# Substitutions in a nanobody designed against ribosomal protein S20

The target is 30S ribosomal protein S20 from an Acidobacteriota bacterium.

Target sequence: MSTKATRRIKELYYDTTKSSIEKDLREAIELFKTLQDEPDRESVAIYMDGLSQMRSEWRIEKARVREKAGRASLKEQPARPQKRKRRLRNK

Starting nanobody, numbered sequentially along the chain: QVQLQESGGGLVQAGGSLRLSCTTSGLTFRPIYYSWFRQAPGEEREFVGAIYRVGGFTDYADSVKGRFTISRDNAKNTFYLQMNSLKTEDTAVYYCAARARRGAGSLDYSRYWGQGTQVTVSS

In silico complex, binder last:
Amino acid sequence: MSTKATRRIKELYYDTTKSSIEKDLREAIELFKTLQDEPDRESVAIYMDGLSQMRSEWRIEKARVREKAGRASLKEQPARPQKRKRRLRNK
Amino acid sequence: QVQLQESGGGLVQAGGSLRLSCTTSGLTFRPIYYSWFRQAPGEEREFVGAIYRVGGFTDYADSVKGRFTISRDNAKNTFYLQMNSLKTEDTAVYYCAARARRGAGSLDYSRYWGQGTQVTVSS
Repeated sequence: MSTKATRRIKELYYDTTKSSIEKDLREAIELFKTLQDEPDRESVAIYMDGLSQMRSEWRIEKARVREKAGRASLKEQPARPQKRKRRLRNK
Repeated sequence: QVQLQESGGGLVQAGGSLRLSCTTSGLTFRPIYYSWFRQAPGEEREFVGAIYRVGGFTDYADSVKGRFTISRDNAKNTFYLQMNSLKTEDTAVYYCAARARRGAGSLDYSRYWGQGTQVTVSS
């Protein structure tokens, strides 16, 4: 038999997004605290881990995007004597 | 190969203290929770307590709440059960357990068990 809290935690796992993950994980943690015994907590531990991992991966992604944007901004600030023409870039 | 190994069991007088350790090895992924169970002769294995990675909170059986404390040291791949104010009814084999993901990109988790350590509380 599942509780209302365990059902809500699973919903949060399946419905969370990059924009809602911080709020959703906070809600999931509060619900997890309300569980009365170990079987209920064990039943949803996988979903708690999944939420935590999505937040961690999305935080790393955000940090990489900010770092990349900062580097691009710094490259644009100095007037460079030589312009890259096409590029690419690539190879 | 995943292995959990308990240590720190032994004989102690009622009112005394012991600290059990559980060292994990062979895990690729850090466990999502660590737990202790115990089993007295002729009894079912019973939950003692757990510490959860997400939220960092702990949970204890009513019979040990206030006397036992779980903690972890991730750098040593070890978690602990501090047992204070021990009673003769705490006499049991104590097992550590951990649950962890088996592989990258998998939501498949396994629970792993130690082999047990005897705790005997004498009056």

Every structure here is predicted, and every statement about binding is inferred from those predictions rather than measured.

## Y to G at position 33 and R to T at position 111

These substitutions, in CDR1 and CDR3, are predicted to weaken binding. In the starting design, binder Y33 hydrogen-bonds to target E42 and rests against target A45, while binder R111 forms salt bridges with target E38 and E42. The mutant gives up both side chains facing this acidic patch and has no reliable docked position. Either loss could be responsible, and the starting design remains the current lead.

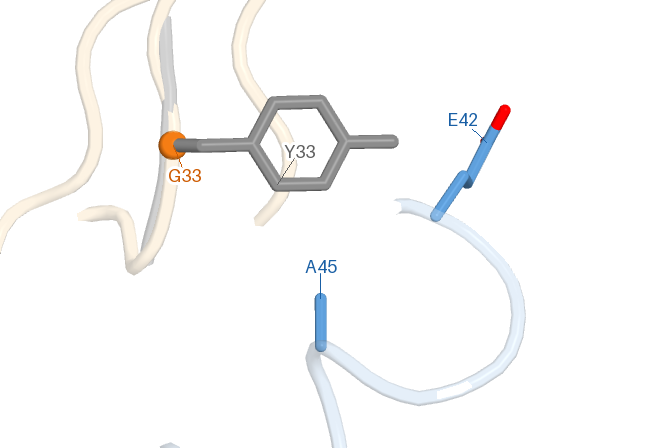
Y to G at position 33, overlaid on the earlier pose near target E42 and A45, with the old side chain gray, the new one orange and target residues blue. Throughout, dashed lines are the polar contacts of just the one model drawn; the description keeps to bonds found in a majority of the models.

## Y to H at position 33 and Y to R at position 52

The modelled interaction gets weaker with these CDR1 and CDR2 substitutions, and neither is kept. Binder Y52 ordinarily lies against target F32 and R41. An arginine there would remove the aromatic ring and bring positive charge near R41, a plausible liability. The mutant's placement is too uncertain to confirm this or to show what binder H33 does.

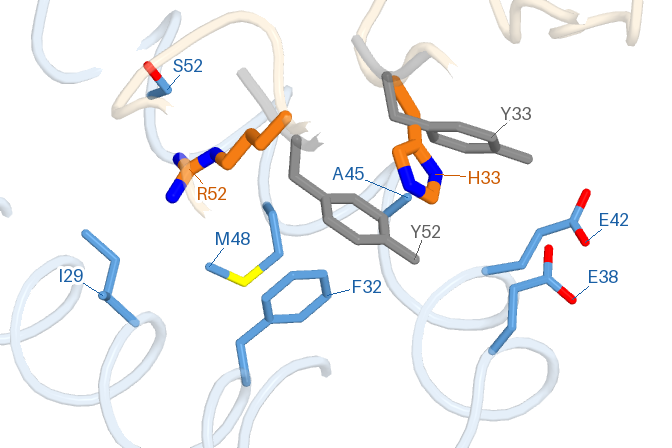
Y to H at position 33 and Y to R at position 52, overlaid on the earlier pose near target F32, E38, E42 and A45.

## G to E at position 55 and D to E at position 59

This CDR2 mutant is predicted to strengthen binding and becomes the current lead. Binder G55 has no persistent contact, whereas E55 reaches target I29. Binder E59 preserves the aspartate's packing and salt bridge with target R41, and also packs against target E38 and hydrogen-bonds to its backbone. The longer side chains probably help through added reach, though their contributions cannot be separated.

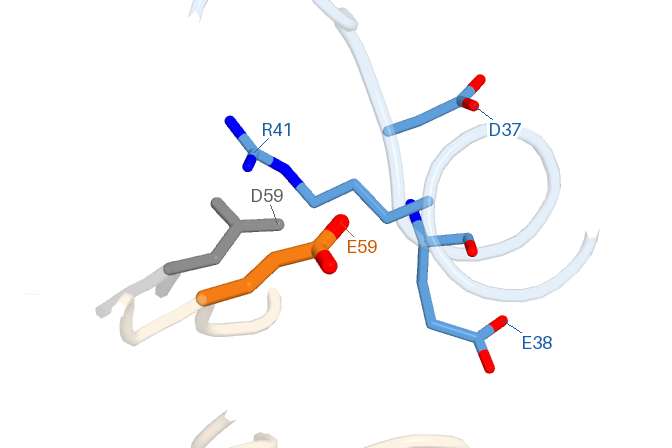
D to E at position 59, beside target D37, E38 and R41.

## F to G at position 57 and R to G at position 111

Glycines at these CDR2 and CDR3 sites are computed to be strongly unfavorable, so the current lead stands. Binder F57 covers target F32 and K33, and binder R111 pairs with target E38 and E42. Removing both side chains strips away nonpolar packing and charge pairing together, which may explain why no dependable complex emerges.

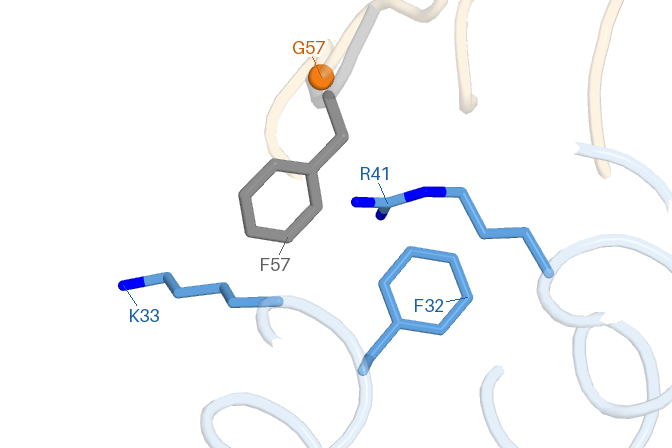
F to G at position 57, overlaid on the earlier pose near target F32, K33 and R41.

## E to N at position 59

This single CDR2 substitution is predicted to strengthen binding greatly, and the mutant becomes the current lead. Binder N59 still packs against target R41, but gives up the salt bridge and the contacts with target E38. Elsewhere, binder E55 gains a salt bridge to target R55 and binder F57 reaches target I29, while binder R101 and Y109 let go of target Q53 and D49, respectively. The local losses do not explain the gain, which may come from better seating of the rest of CDR2.

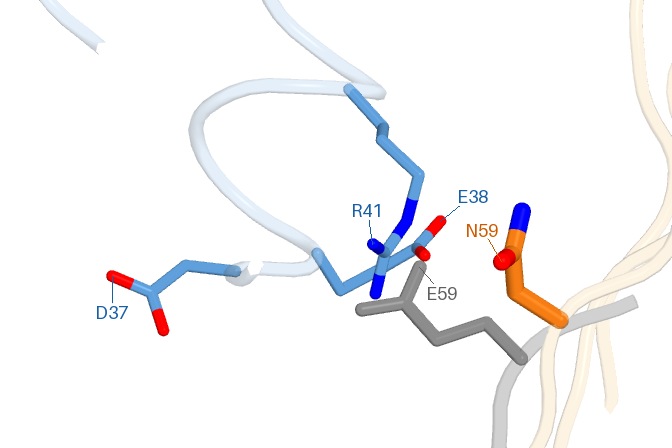
E to N at position 59, beside target D37, E38 and R41.

## Y to N at position 52, L to S at position 107 and Y to N at position 109

The modelled interaction gets much weaker with these CDR2 and CDR3 substitutions, and all are dropped. In the current lead, binder Y52 contacts target F32 and R41, binder L107 grazes target Y14 and I46, and binder Y109 rests on I46. Small polar side chains probably cover these surfaces poorly, but the mutant docks too uncertainly to show which replacement matters most.

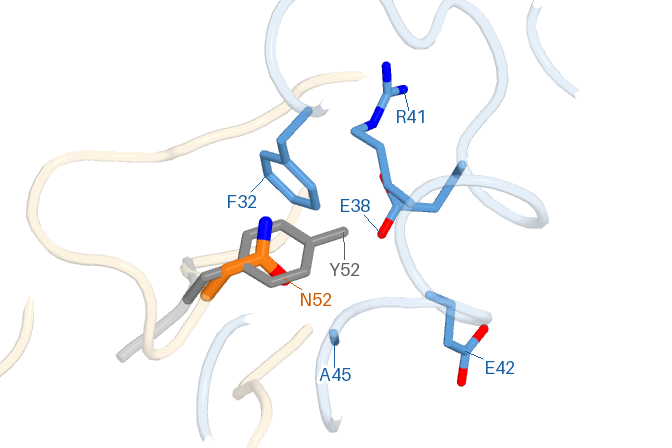
Y to N at position 52, overlaid on the earlier pose near target F32, R41 and A45.

## R to S at position 53 and N to Q at position 59

A large weakening of binding is predicted for this CDR2 pair, which is not retained. Binder S53 cannot replace the arginine's salt bridge to target D49. Binder Q59 keeps target R41 and adds packing on target E38 and a hydrogen bond to the backbone of target Q36. However, the nanobody moves, separating binder E55 from target R55 and binder F57 from target I29. The lost charge pairs may outweigh the new contacts.

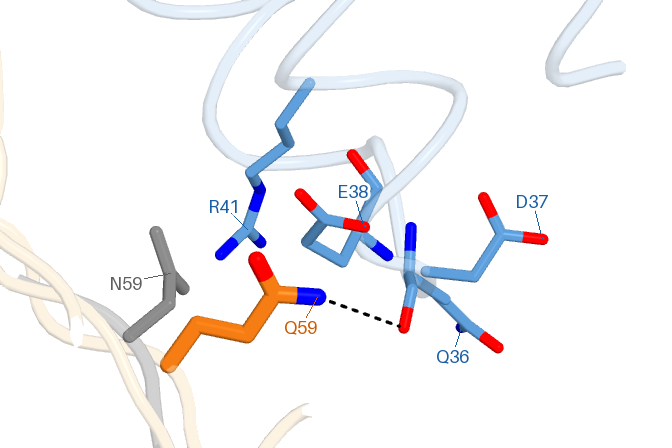
N to Q at position 59, beside target Q36, E38 and R41.

## R to H at position 101 and L to I at position 107

These CDR3 substitutions are computed to be unfavorable, leaving the current lead in place. Neither arginine nor histidine at binder position 101 holds a lasting contact here. Binder L107 lightly touches target Y14 and I46, while I107 brushes only I46. The binder shifts, but such small contact differences do not account for the result.

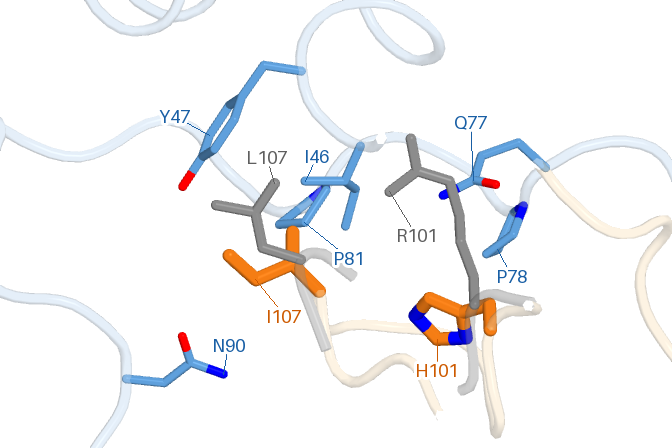
R to H at position 101 and L to I at position 107, with the old binder overlaid on the new pose near target I46 and Y47.

## F to S at position 57

Serine at this CDR2 site is predicted to weaken binding sharply and is not kept. Binder F57 spans target I29, F32 and K33, whereas S57 instead hydrogen-bonds to target R41. The nanobody repositions, gaining contact between binder Y109 and target D49 but losing the salt bridge from binder E55 to target R55. This isolated substitution suggests that a hydrogen bond is a poor exchange for hydrophobic coverage of I29 and F32.

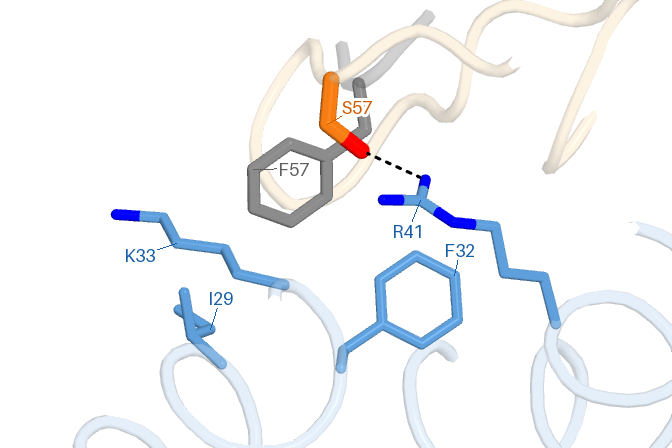
F to S at position 57, beside target I29, F32, K33 and R41.

## R to L at position 99 and A to P at position 104

With these CDR3 substitutions the modelled interaction gets stronger, and the mutant becomes the current lead. Binder L99 packs against target E42 in place of the arginine's salt bridge. Binder P104 just reaches target L88, where alanine had no regular contact, and binder Y33 switches its hydrogen bond from target E42 to E38. Leucine may suit the aliphatic part of E42, and proline may stiffen the loop, but neither effect is isolated.

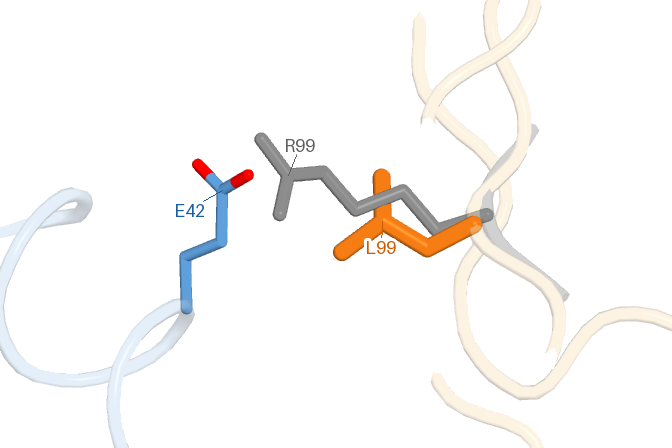
R to L at position 99, beside target E42.

## I to D at position 32, P to G at position 104 and D to V at position 108

This CDR1 and CDR3 mutant is computed to be highly unfavorable and is set aside. Binder I32 sits against target A45, I46 and D49, while binder P104 and D108 only skim target L88 and I46, respectively. No convincing binding mode remains. Aspartate at position 32 is a likely contributor, since it would put negative charge against nonpolar side chains and near D49.

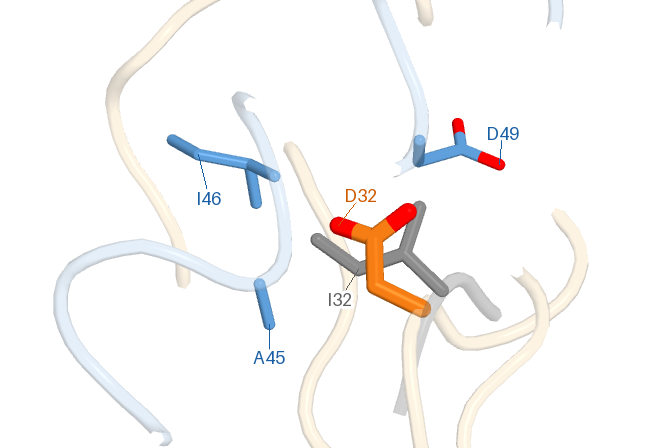
I to D at position 32, beside target A45, I46 and D49.

## A to N at position 50, R to V at position 101 and S to M at position 106

Binding is predicted to weaken substantially with these CDR2 and CDR3 substitutions, and none is carried forward. In the current lead, binder R101 now packs on target I46 and L88, hydrogen-bonds to the I46 backbone and pairs with target D49. V101 merely grazes D49, and binder M106 loses the serine's slight contact with I46.

Binder N50 adds a hydrogen bond to target E38, but the complex rearranges and binder Y33 and E55 lose target E38 and R55, respectively. A new salt bridge from binder R30 to target D49 apparently does not compensate.

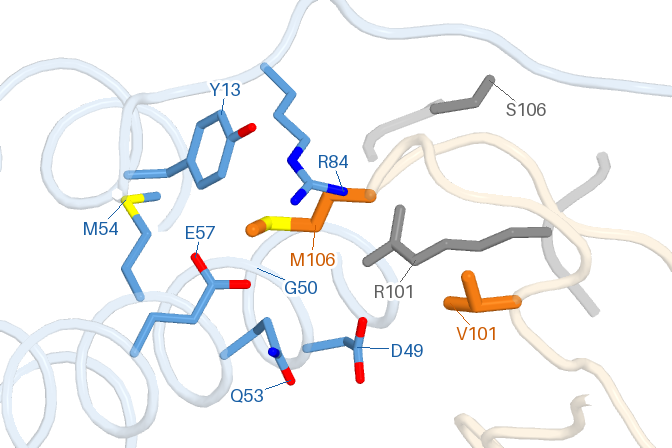
R to V at position 101 and S to M at position 106, near target Y13, D49, G50 and Q53.

## A to E at position 50 and R to N at position 53

The modelled interaction gets weaker for this CDR2 mutant, so the current lead is unchanged. Binder A50 only brushes target E38. E50 forms a salt bridge with target R41 but crowds the like charge of E38, and binder Y52 loses its hydrogen bond to E38. Binder N53 retains just a faint contact with target D49 in place of a salt bridge. Both the repulsion and the missing charge pair could contribute.

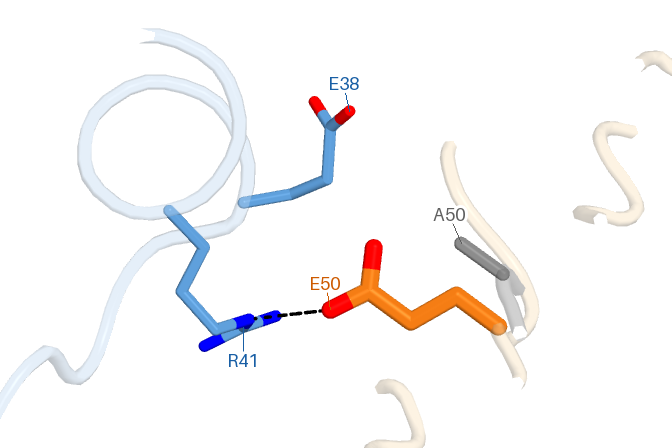
A to E at position 50, beside target E38 and R41.

## Y to A at position 33 and Y to M at position 109

Predicted binding is essentially unchanged by these CDR1 and CDR3 substitutions, and the current lead stays. Binder A33 gives up the tyrosine's hydrogen bond to target E38 and its packing on E38 and E42. Binder M109 rests on target I46 as the tyrosine does. The ring at position 33 thus appears dispensable in this background, unless methionine is offsetting its loss.

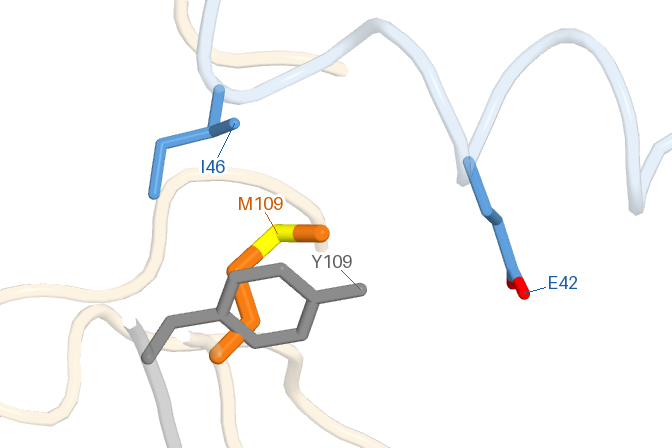
Y to M at position 109, beside target E42 and I46.

## Y to A at position 33, F to L at position 57 and N to E at position 59

Together, these CDR1 and CDR2 substitutions are predicted to strengthen binding, making this mutant the current lead. Binder A33 again has no stable contact. Binder L57 releases target K33 but still covers target I29 and F32, and binder E59 packs on target R41 without a salt bridge.

The nanobody settles differently: its framework residues F37 and F47 gain packing on target E38 and R41, respectively, and binder Y109 hydrogen-bonds to target E42, while binder Y52 loses its hydrogen bond to E38. The smaller side chains may permit this fit. Since asparagine is strongly favored over glutamate in an earlier background, E59 cannot be assumed to help.

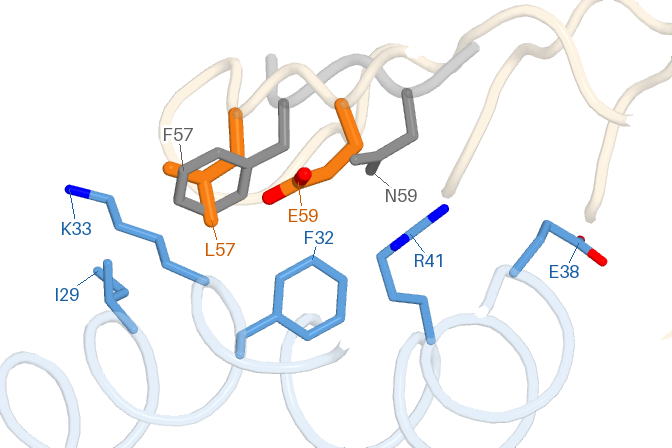
F to L at position 57 and N to E at position 59, beside target I29, F32, K33, E38 and R41.

## Y to H at position 52

On its own, this CDR2 substitution is computed to be very unfavorable, and tyrosine is retained. Binder Y52 lies across target F32, R41 and A45, and with histidine the nanobody has no well-defined position on the target. The smaller, more polar ring probably fills this site inadequately. Mutants carrying arginine or asparagine here also dock unreliably, consistent with a need for a large aromatic side chain.

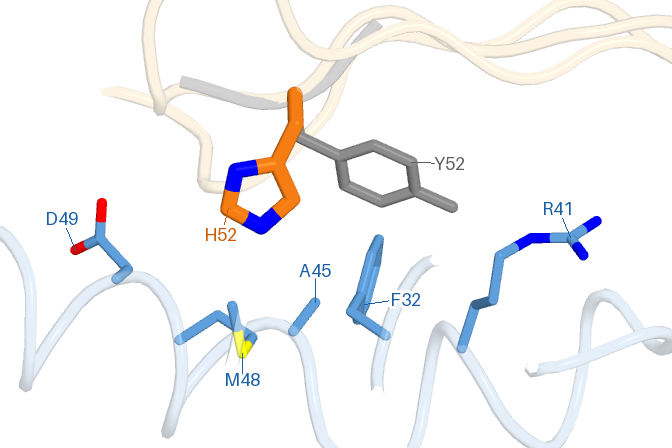
Y to H at position 52, overlaid on the earlier pose near target F32, R41 and A45.

## L to I at position 107 and R to E at position 111

These CDR3 substitutions make the modelled interaction far weaker and are discarded. Binder L107 now packs among target Y13, I46 and Y47, but in the displaced mutant I107 instead makes a backbone hydrogen bond with target Q53. Binder E111 loses the arginine's salt bridges to target E38 and E42, and binder F47 and Y52 come away from target R41. Repulsion from the acidic patch is a plausible cause, although isoleucine's different branching may also matter.

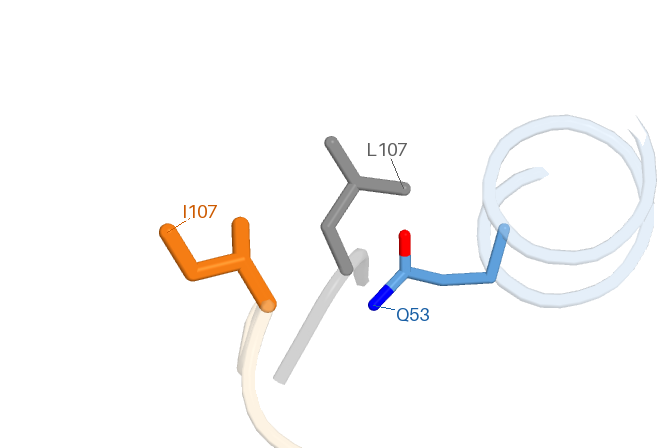
L to I at position 107, with the old binder overlaid on the new pose near target Q53.

## I to N at position 32, V to M at position 54 and G to W at position 105

Spanning all three CDRs, this mutant is predicted to weaken binding severely and does not replace the current lead. Binder I32 contacts target A45, I46 and D49, binder V54 fits against target M48 and S52, and binder G105 has no consistent partner. The mutant cannot be placed reliably. Added polarity at position 32 or extra bulk at the other sites could be responsible.

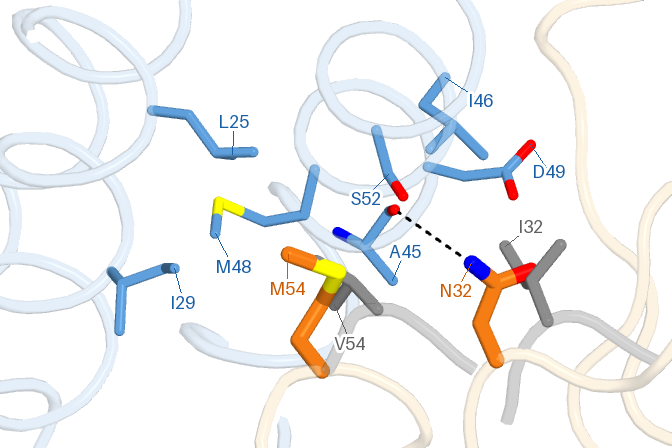
I to N at position 32 and V to M at position 54, near target A45, I46, M48, D49 and S52.

## I to L at position 32 and Y to L at position 109

Leucines at these CDR1 and CDR3 sites are computed to be unfavorable and are not adopted. Binder L32 keeps target I46 and D49 but misses A45. Binder L109 keeps target I46 but loses the tyrosine's packing and hydrogen bond with target E42. Binder F37, Y52 and R101 also lose contacts, suggesting that shape and hydrogen bonding matter here as well as hydrophobicity.

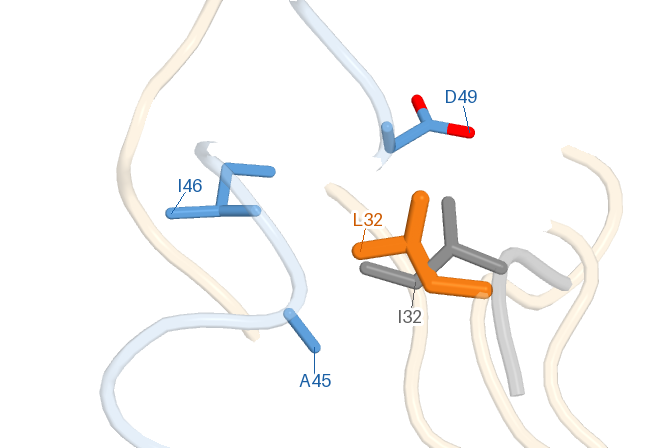
I to L at position 32, beside target A45, I46 and D49.

## The final design

The best design overall carries Y to A at position 33, G to E at position 55, F to L at position 57, D to E at position 59, R to L at position 99 and A to P at position 104. It is predicted to bind far more strongly than the starting nanobody, with a well-defined modelled interface.

Final sequence: QVQLQESGGGLVQAGGSLRLSCTTSGLTFRPIAYSWFRQAPGEEREFVGAIYRVEGLTEYADSVKGRFTISRDNAKNTFYLQMNSLKTEDTAVYYCAALARRGPGSLDYSRYWGQGTQVTVSS

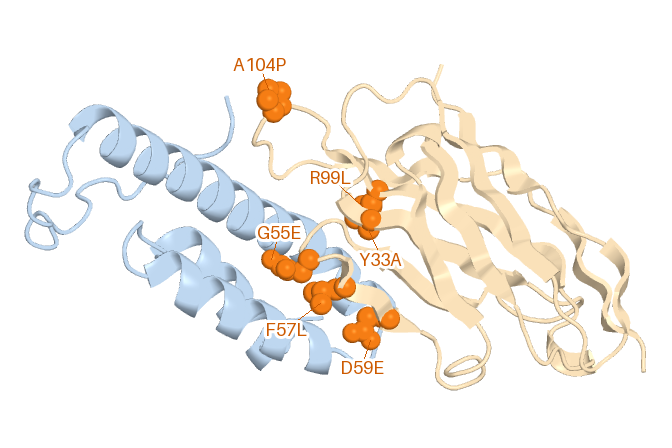
The final complex, with the target pale blue, the binder pale orange and side chains that differ from the start shown as orange spheres.

## What the target wants from a binder

The predictions favor nonpolar and aromatic coverage of the target's helical surface. The clearest evidence, from single substitutions, supports binder Y52 against target F32, R41 and A45, and a hydrophobic residue at binder position 57 against target I29 and F32. Combined mutants also favor keeping binder I32 on target A45 and I46, L107 among target Y13, I46 and Y47, and Y109 across target E42 and I46. Binder V54, L99 and the framework's F37 and F47 extend the packing.

Around this core, the predictions favor complementary charges: binder R111 at target E38 and E42, binder R53 and R101 at target D49, and binder E55 at target R55. These preferences rest on combined substitutions and are less certain. A salt bridge is not always needed, since binder positions 59 and 99 can simply pack against target R41 and E42, and position 33 can be as small as alanine.

The predictions argue against replacing binder Y52, placing small or polar residues at binder positions 32 and 57, removing the arginines at 53, 101 and 111, and adding acidic residues at 50 or 111, close to target E38. They favor a new hydrogen bond or salt bridge only when the surrounding packing survives.